Our target was a NIPSNAP protein from Alphaproteobacteria. The site on it lay where helices met beta strands, a surface with both polar and hydrophobic side chains.

The target sequence: MPQIIEILLYKLTPGTGGAFFETMQSISVPLHKQNGIDVVWHGQSMHDPDGYGLIRAFADMPALEAAQSALYASEAWRAGPREAIVSRIVTATRIVIPMNADAVNGLRKQGYYAHSAGS

The binder, a nanobody, started as: DVQLVESGGGLVQPGGSLRLSCAASGRTLALNIMGWFRQAPGKEREFIGAINVGSGTTYYALSEKGRFTISRDNSKNTLYLQMNSLRPEDTAVYYCAAGLFLSTEAEAYDYWGQGTLVTVSS

Predicted structure:
């Protein structure tokens, strides 16, 4: 069975993209990994410092549903990054598509999280 | 922020039907999931089901499959719960919940309505 990915696109509160990235990198992504969730890529959009992308991989839809339910109900999420993450999201859209392991690994190799917010 | 307001609760006889509504307002474009929970007297809050706001995909607790239907009117930002074949054990306060992430656990949802009481009694 091919692996699936979830692609999330956020529009963030203006000026918060850098802080959002720091929270994702230092708290939220490690928490995902501790809960068995493969964060393939995350980062600010190159064209808009307050546009944000998140790519997560799962075995199938049931695995996605179970892992996200457990993570977002957890004390570590609620007492940790939840407020900083949720309060900054103005819009959120997502798609879920099939993607095999080789393609996922190709995306993962792009893992440098550069951003274009004023150098 | 996001406000959720439930309506449609009331007294109904066993075997009857009710349709609950939940109107969402505010920063609704930040939402991805809307759902229904209920809490009977002396019990913990119980997941009924949820809908993905974008795709319209519905998810139900196994115990409620077949009698309850969740739907949403995107143009009105309104979530519905159609309840059929009601039984006295369905008596509870029914809550609308919303957030970014699907879960059967109440703690995962960021926004809640005040609830609407449904009483099923002869």
């Amino acid at each position: 069975m091919p692996q699936i990915i979830e692609i999330l696109l956020y529009k963030l509160t203006p000026g918060t993209g850098g802080a959002f990235f720091e929270t994702m990198q230092s708290i939220s992504v490690p928490l995902h990994k501790q809960n068995g969730i493969d964060v393939v890529w995350h980062g600010q959009s190159m064209h808009d410092p307050d546009g944000y992308g998140l790519i997560r991989a799962f075995a199938d839809m049931p695995a996605l549903e179970a892992a996200q339910s457990a993570l977002y109900a957890s004390e570590a999420w609620r007492a940790g990054p939840r407020e900083a993450i949720v309060s900054r999201i103005v819009t959120a859209t997502r798609i879920v598509i099939p993607m095999n392991a080789d393609a996922v690994n190709g995306l993962r190799k792009q893992g440098y999280y550069a951003h274009s917010a004023g150098s | 922020d996001v406000q959720l307001v439930e309506s449609g609760g009331g007294l109904v006889q066993p075997g009857g039907s009710l349709r609950l509504s939940c109107a969402a307002s505010g920063r609704t474009l930040a939402l991805n999931i809307m759902g229904w929970f209920r809490q009977a007297p002396g019990k913990e809050r119980e997941f009924i089901g949820a809908i993905n706001v974008g795709s319209g995909t519905t998810y139900y607790a196994l115990s409620e499959k077949g009698r309850f239907t969740i739907s949403r009117d995107n143009s009105k930002n309104t979530l519905y719960l159609q309840m059929n074949s009601l039984r006295p054990e369905d008596t509870a306060v029914y809550y609308c919940a919303a957030g970014l992430f699907l879960s059967t656990e109440a703690e995962a949802y960021d926004y809640w309505g005040q609830g609407t009481l449904v009483t099923v009694s002869s």

Each step was compared with the parent sequence, meaning the best design up to that point. All structures and binding outcomes were computed predictions, with no experiment behind them.

## Step 1: Positions 30, 101 and 103

Together, Ala30Ser, Phe101His and Ser103Gly were expected to weaken the complex with the target. Neither this variant nor the start could be placed reliably on the target, so no contacts explained the difference. The start remained the parent sequence.

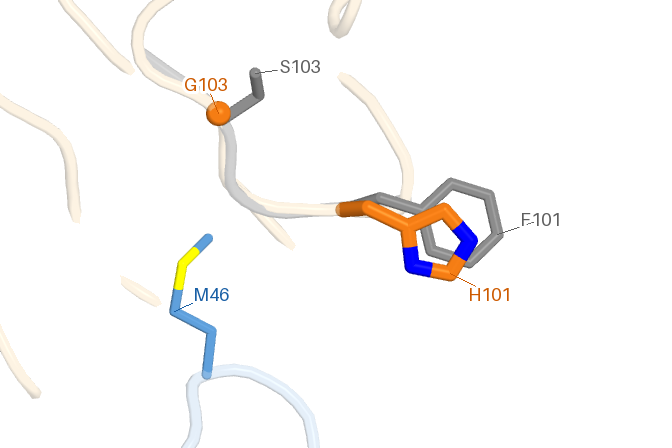
Phe101His and Ser103Gly with target Met46, the old binder overlaid on the new pose, with old side chains gray, new ones orange and target residues blue. Throughout, dashed lines are the polar contacts of just the one model drawn; only those that persist from model to model count as bonds in the text.

## Step 2: Positions 30, 32 and 109

For predicted binding, the combination of Ala30Val, Asn32Ser and Tyr109Asn was highly beneficial. The nanobody now had a well-defined pose. In its CDR1 loop, Val30 lay against the target's Ile89, Val90 and Thr91, and Ser32 hydrogen-bonded to target Arg94. In CDR3, Asn109 only grazed target Arg82.

Valine plausibly covered that largely hydrophobic stretch better than alanine could, although no single change could take the credit. All three were carried forward.

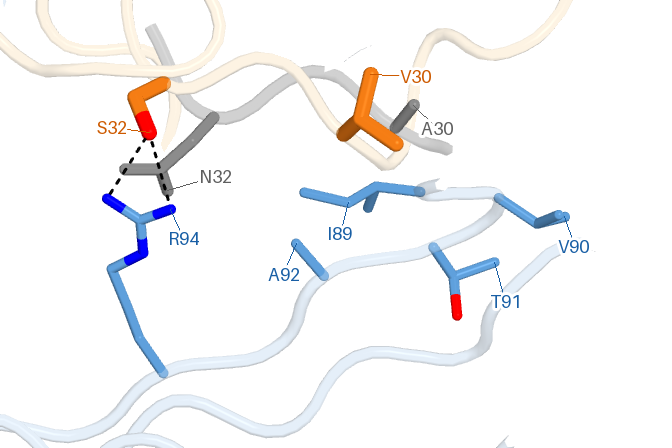
Ala30Val and Asn32Ser with target Ile89, Val90, Thr91, Ala92 and Arg94.

## Step 3: Position 104

With Thr104Tyr, the modelled complex was likely far looser than with the parent sequence. Threonine had only brushed target Ser69, yet with tyrosine the pose became uncertain. Perhaps there was no room for a ring beside that helix. Threonine stayed.

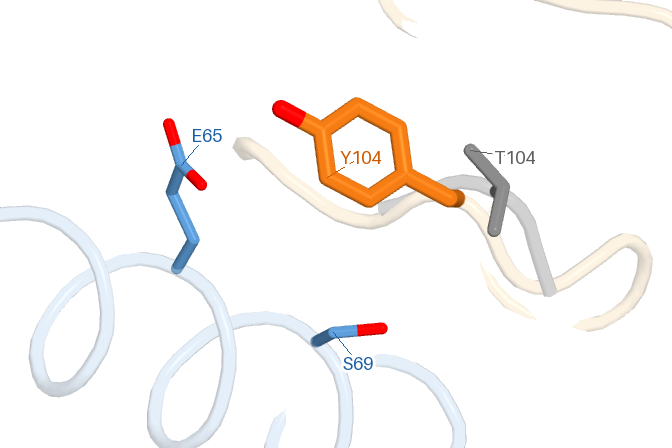
Thr104Tyr with target Glu65 and Ser69.

## Step 4: Position 32

The Ser32Leu variant was predicted to be a stronger binder than the parent sequence. It traded serine's hydrogen bond to target Arg94 for packing against both Ala92 and Arg94. Arginine has a hydrocarbon stem beneath its charged tip, which may have suited leucine.

Elsewhere, binder Leu100 left the target's Val86, Ile89 and Arg94 for Tyr10, while binder Tyr111 reached Val86. The change was kept.

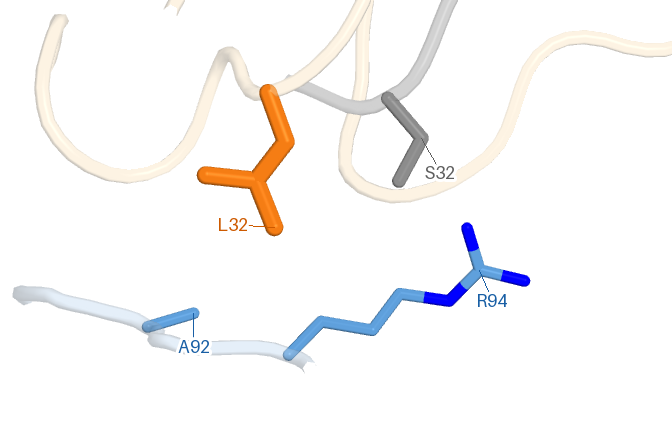
Ser32Leu with target Ala92 and Arg94.

## Step 5: Position 101

Phe101Tyr was expected to weaken the complex. Phenylalanine had rested against the target's Gln68, Ser69 and Tyr72, whereas tyrosine held only Tyr72. Binder Leu100 also lost target Tyr10, and binder Asp110 lost target Val86. A hydroxyl is costly to bury without a partner, and this one may have displaced the ring. Phenylalanine stayed.

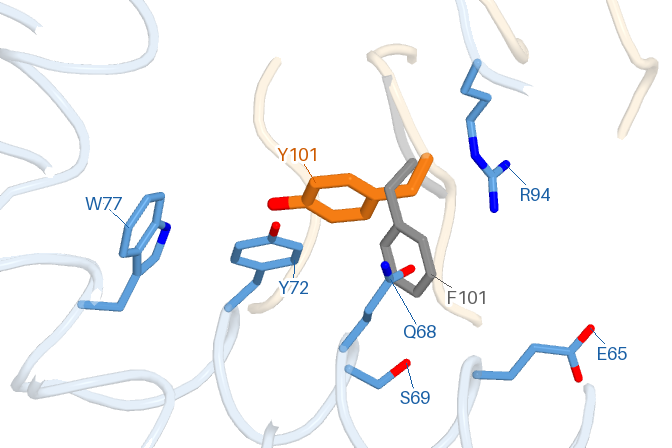
Phe101Tyr with target residues including Gln68, Ser69 and Tyr72.

## Step 6: Position 27

For computed binding, Arg27Asn was severely detrimental. Arginine had leaned on target Ser87 and hydrogen-bonded to the backbone of target Ile89; with asparagine, no dependable pose emerged. Asparagine can donate hydrogen bonds too, but it is uncharged and was probably too short here. The change was dropped.

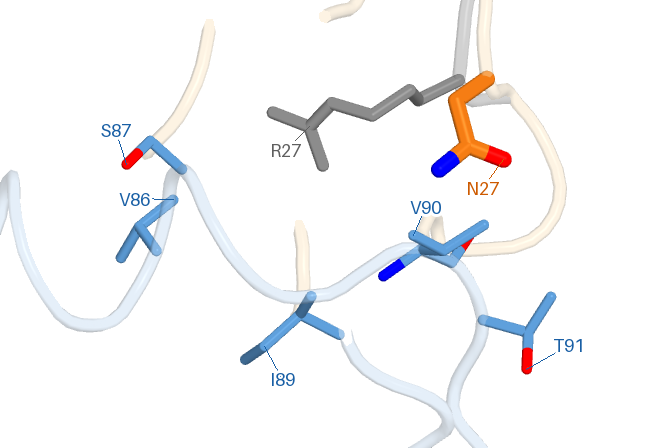
Arg27Asn overlaid on the earlier pose, with target Val86, Ser87 and Ile89.

## Step 7: Positions 27 and 103

The modelled complex bearing Arg27Trp and Ser103Trp was likely much looser than with the parent sequence. The pair removed both arginine's bond to the target's Ile89 backbone and serine's hydrogen bond to target Ser69, and the binder's position became unclear. Either bulky ring could have been responsible, and neither was kept.

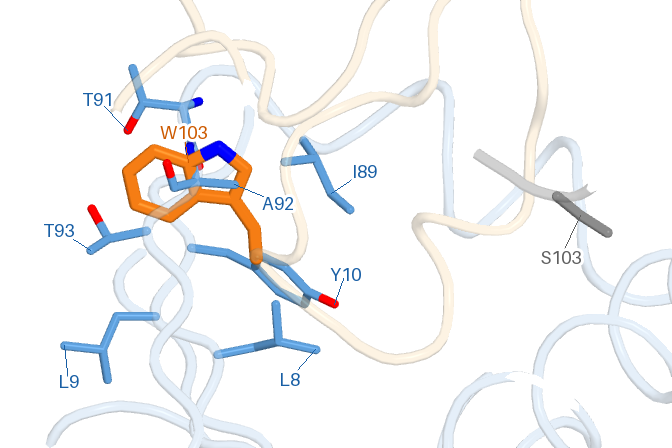
Ser103Trp overlaid on the earlier pose, with target residues including Leu8, Tyr10, Ile89 and Ala92.

## Step 8: Positions 29 and 100

The variant with Leu29Asp and Leu100Ile was predicted to be a far weaker binder than the parent sequence. Leu29 had touched target Thr91 and Leu100 target Tyr10, but the variant could not be placed with confidence. A charge at a packing contact, or branching closer to the backbone, might each have spoiled the fit. Both leucines stayed.

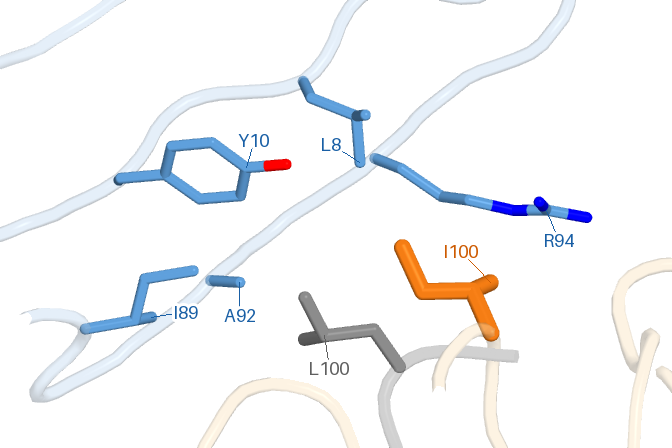
Leu100Ile with target Leu8, Tyr10, Ile89, Ala92 and Arg94.

## Step 9: Position 27

Arg27Tyr was expected to weaken the complex greatly. Arginine's contacts with target Ser87 and Ile89 again gave way to an unresolved pose. Since both a small amide and a large ring had fared badly, the position seemed to need arginine's mix of reach, charge and hydrogen-bond donors. Arginine was retained.

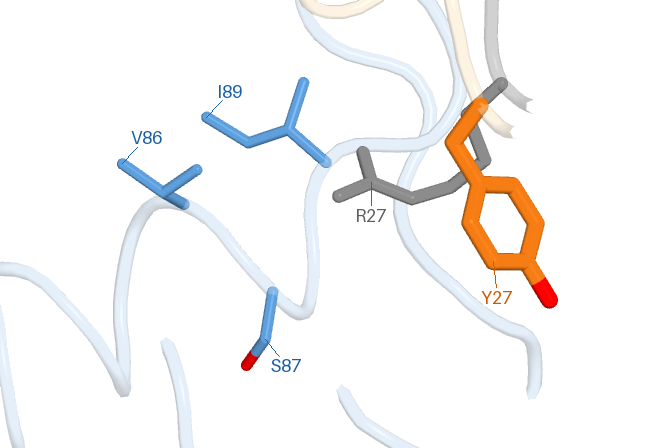
Arg27Tyr with target Val86, Ser87 and Ile89.

## Step 10: Positions 29, 30 and 103

For predicted binding, Leu29Gly, Val30Ser and Ser103Gly together were strongly detrimental. Gly29 and Ser30 formed backbone hydrogen bonds with target Ala92 and Val90, respectively, but of the packing at these positions only that against target Ile89 survived. Gly103 lost serine's hydrogen bond and merely skimmed target Ser69.

Binder Leu32 gained target Thr93 and binder Asn52 bonded to target Arg94, while binder Leu100 lost target Tyr10. The new bonds apparently could not repay the loss of side chains, and the set was dropped.

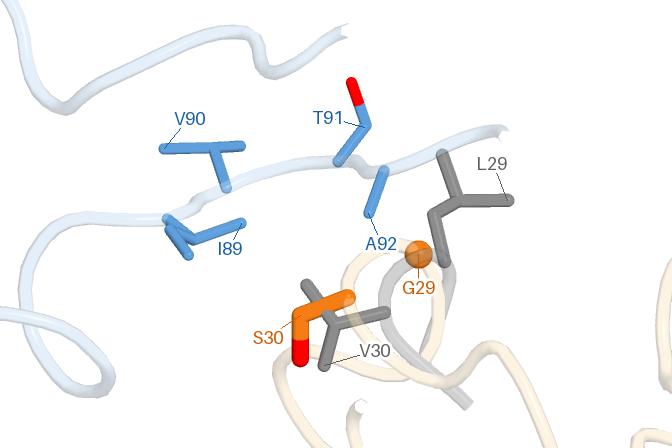
Val30Ser and Leu29Gly with target Ile89, Val90, Thr91 and Ala92.

## Step 11: Position 108

With Ala108Trp, the computed complex was likely far looser than with the parent sequence. Alanine's methyl group had nestled against the target's Tyr72 and Ala73, and tryptophan left no trustworthy pose. The loop probably ran too close to that helix to admit a large ring. Alanine stayed.

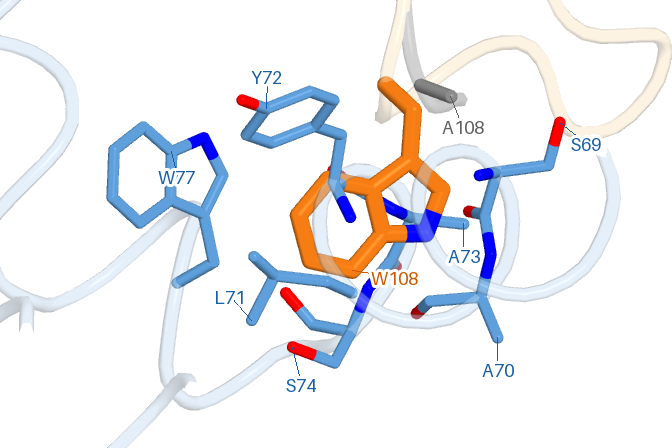
Ala108Trp overlaid on the earlier pose, with target residues including Tyr72, Ala73 and Trp77.

## Step 12: Position 29

The Leu29Tyr variant was predicted to bind much more weakly than the parent sequence. Leucine had sat against target Thr91, while the tyrosine variant had no clear placement. A moderately sized aliphatic side chain may have matched this strand better than a long, rigid one with a polar tip. Leucine was retained.

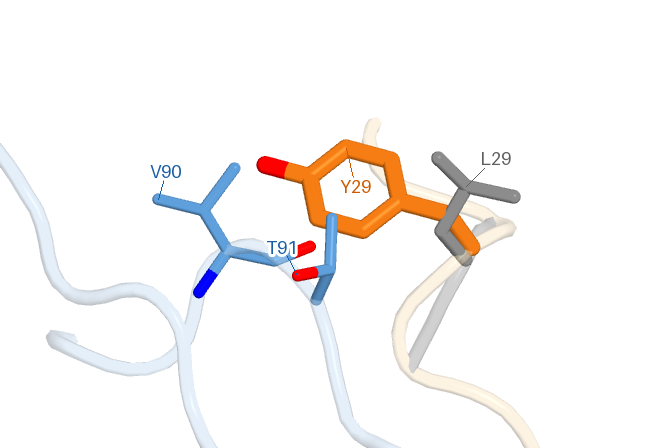
Leu29Tyr overlaid on the earlier pose, with target Val90 and Thr91.

## Step 13: Positions 102 and 109

Leu102Phe with Asn109Tyr was expected to strengthen the complex. Leu102 had made no lasting contact, whereas phenylalanine reached target Glu65, perhaps along the nonpolar part of its side chain. Position 109, back to its starting tyrosine, gave up its faint touch on target Arg82.

Binder Leu29 gained a backbone hydrogen bond with target Ala92, and binder Phe101 gained target Leu8 and Arg94. Meanwhile, binder Val30 lost target Val90 and Thr91, and binder Leu100 lost target Tyr10. The effects of the two changes could not be separated, and both entered the parent sequence.

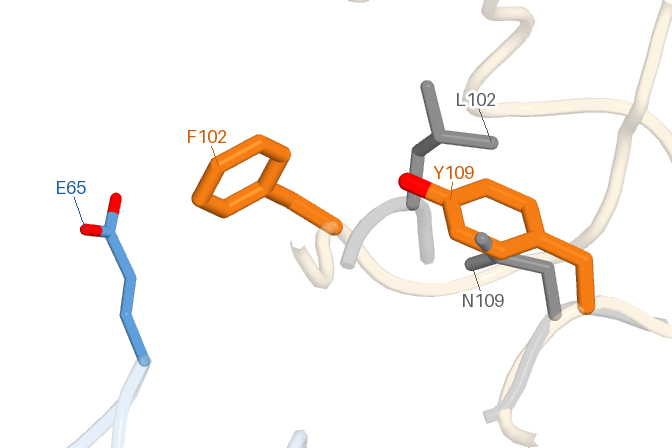
Leu102Phe and Asn109Tyr with target Glu65.

## Step 14: Positions 27 and 108

For modelled binding, Arg27Ser with Ala108Gly was very detrimental. Ser27 lost the bond to the target's Ile89 backbone, and Gly108 scarcely reached target Tyr72 and Ala73, where alanine had packed. Binder Phe101 also lost target Leu8, Gln68 and Arg94.

New contacts from binder Tyr59 to target Glu65, and from binder Ser103 and Thr104 to target Ser69, apparently did not compensate. Either truncation may have removed an anchor, and neither was kept.

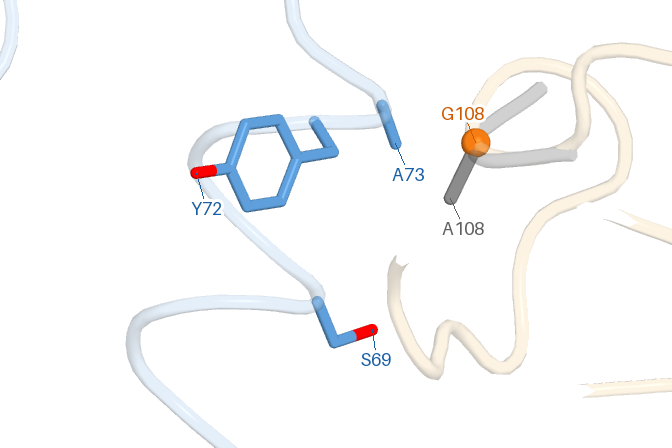
Ala108Gly with target Ser69, Tyr72 and Ala73.

## Step 15: Position 101

With Phe101Tyr, now in a different background, the predicted complex was likely far looser than with the parent sequence. Phenylalanine had contacted the target's Leu8, Gln68, Tyr72 and Arg94, and tyrosine again kept only Tyr72, although binder Tyr59 gained a hydrogen bond to target Glu65. A more enclosed ring might explain why the hydroxyl cost more this time. Phenylalanine stayed.

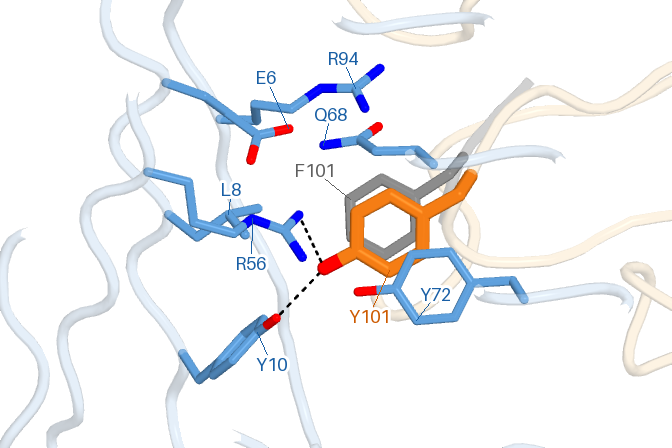
Phe101Tyr with target residues including Leu8, Gln68, Tyr72 and Arg94.

## Step 16: Position 30

The Val30Met variant was computed to be a stronger binder than the parent sequence. Valine had by then touched only target Ile89. Methionine lay along Ile89, Val90 and Thr91 and made a backbone hydrogen bond with Val90, probably because its longer, flexible side chain could follow that surface.

Binder Arg27 added a bond to the target's Val86 backbone and regained target Ser87. Binder Phe101 lost target Arg94, and binder Asp110 lost a backbone hydrogen bond to target Arg82. The change was kept.

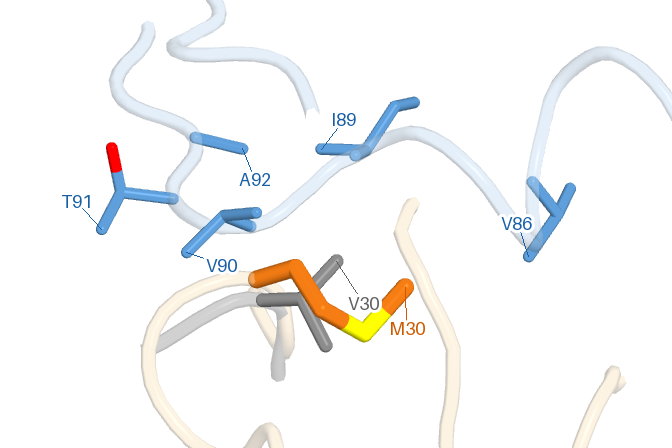
Val30Met with target Val86, Ile89, Val90, Thr91 and Ala92.

## What the predictions favored

The design from step 16 ranked best in the series, with predicted binding far better than the start. Its net changes were Ala30Met, Asn32Leu and Leu102Phe.

Its sequence: DVQLVESGGGLVQPGGSLRLSCAASGRTLMLLIMGWFRQAPGKEREFIGAINVGSGTTYYALSEKGRFTISRDNSKNTLYLQMNSLRPEDTAVYYCAAGLFFSTEAEAYDYWGQGTLVTVSS

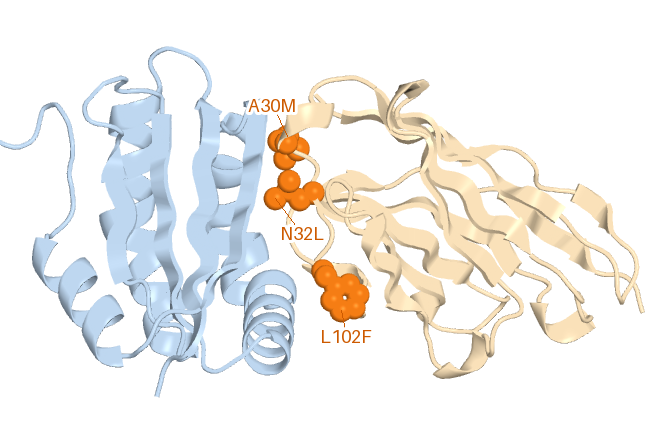
The whole final complex, target pale blue and binder pale orange, with side chains that differ from the start as orange spheres.

Along the target's stretch from Val86 to Arg94, the predictions favored a CDR1 with arginine at 27 to bond to the backbone, followed by nonpolar side chains: leucine at 29, methionine at 30 and leucine at 32.

In CDR3, they favored phenylalanine at 101 against target Leu8, Gln68 and Tyr72, and a small alanine at 108 against target Tyr72 and Ala73. Binder Phe102 met target Glu65 and binder Ser103 bonded to target Ser69, though neither position was varied alone. The binder's Glu105, Glu107, Asp110 and Tyr111, never varied, completed the interface around target Ala73, Arg78 and Val86.

The predictions disfavored replacing the binder's Arg27, adding a hydroxyl at 101, or putting large rings at 29, 104 or 108. More broadly, they preferred well-fitted nonpolar packing in CDR1 to hydrogen bonds gained at its expense.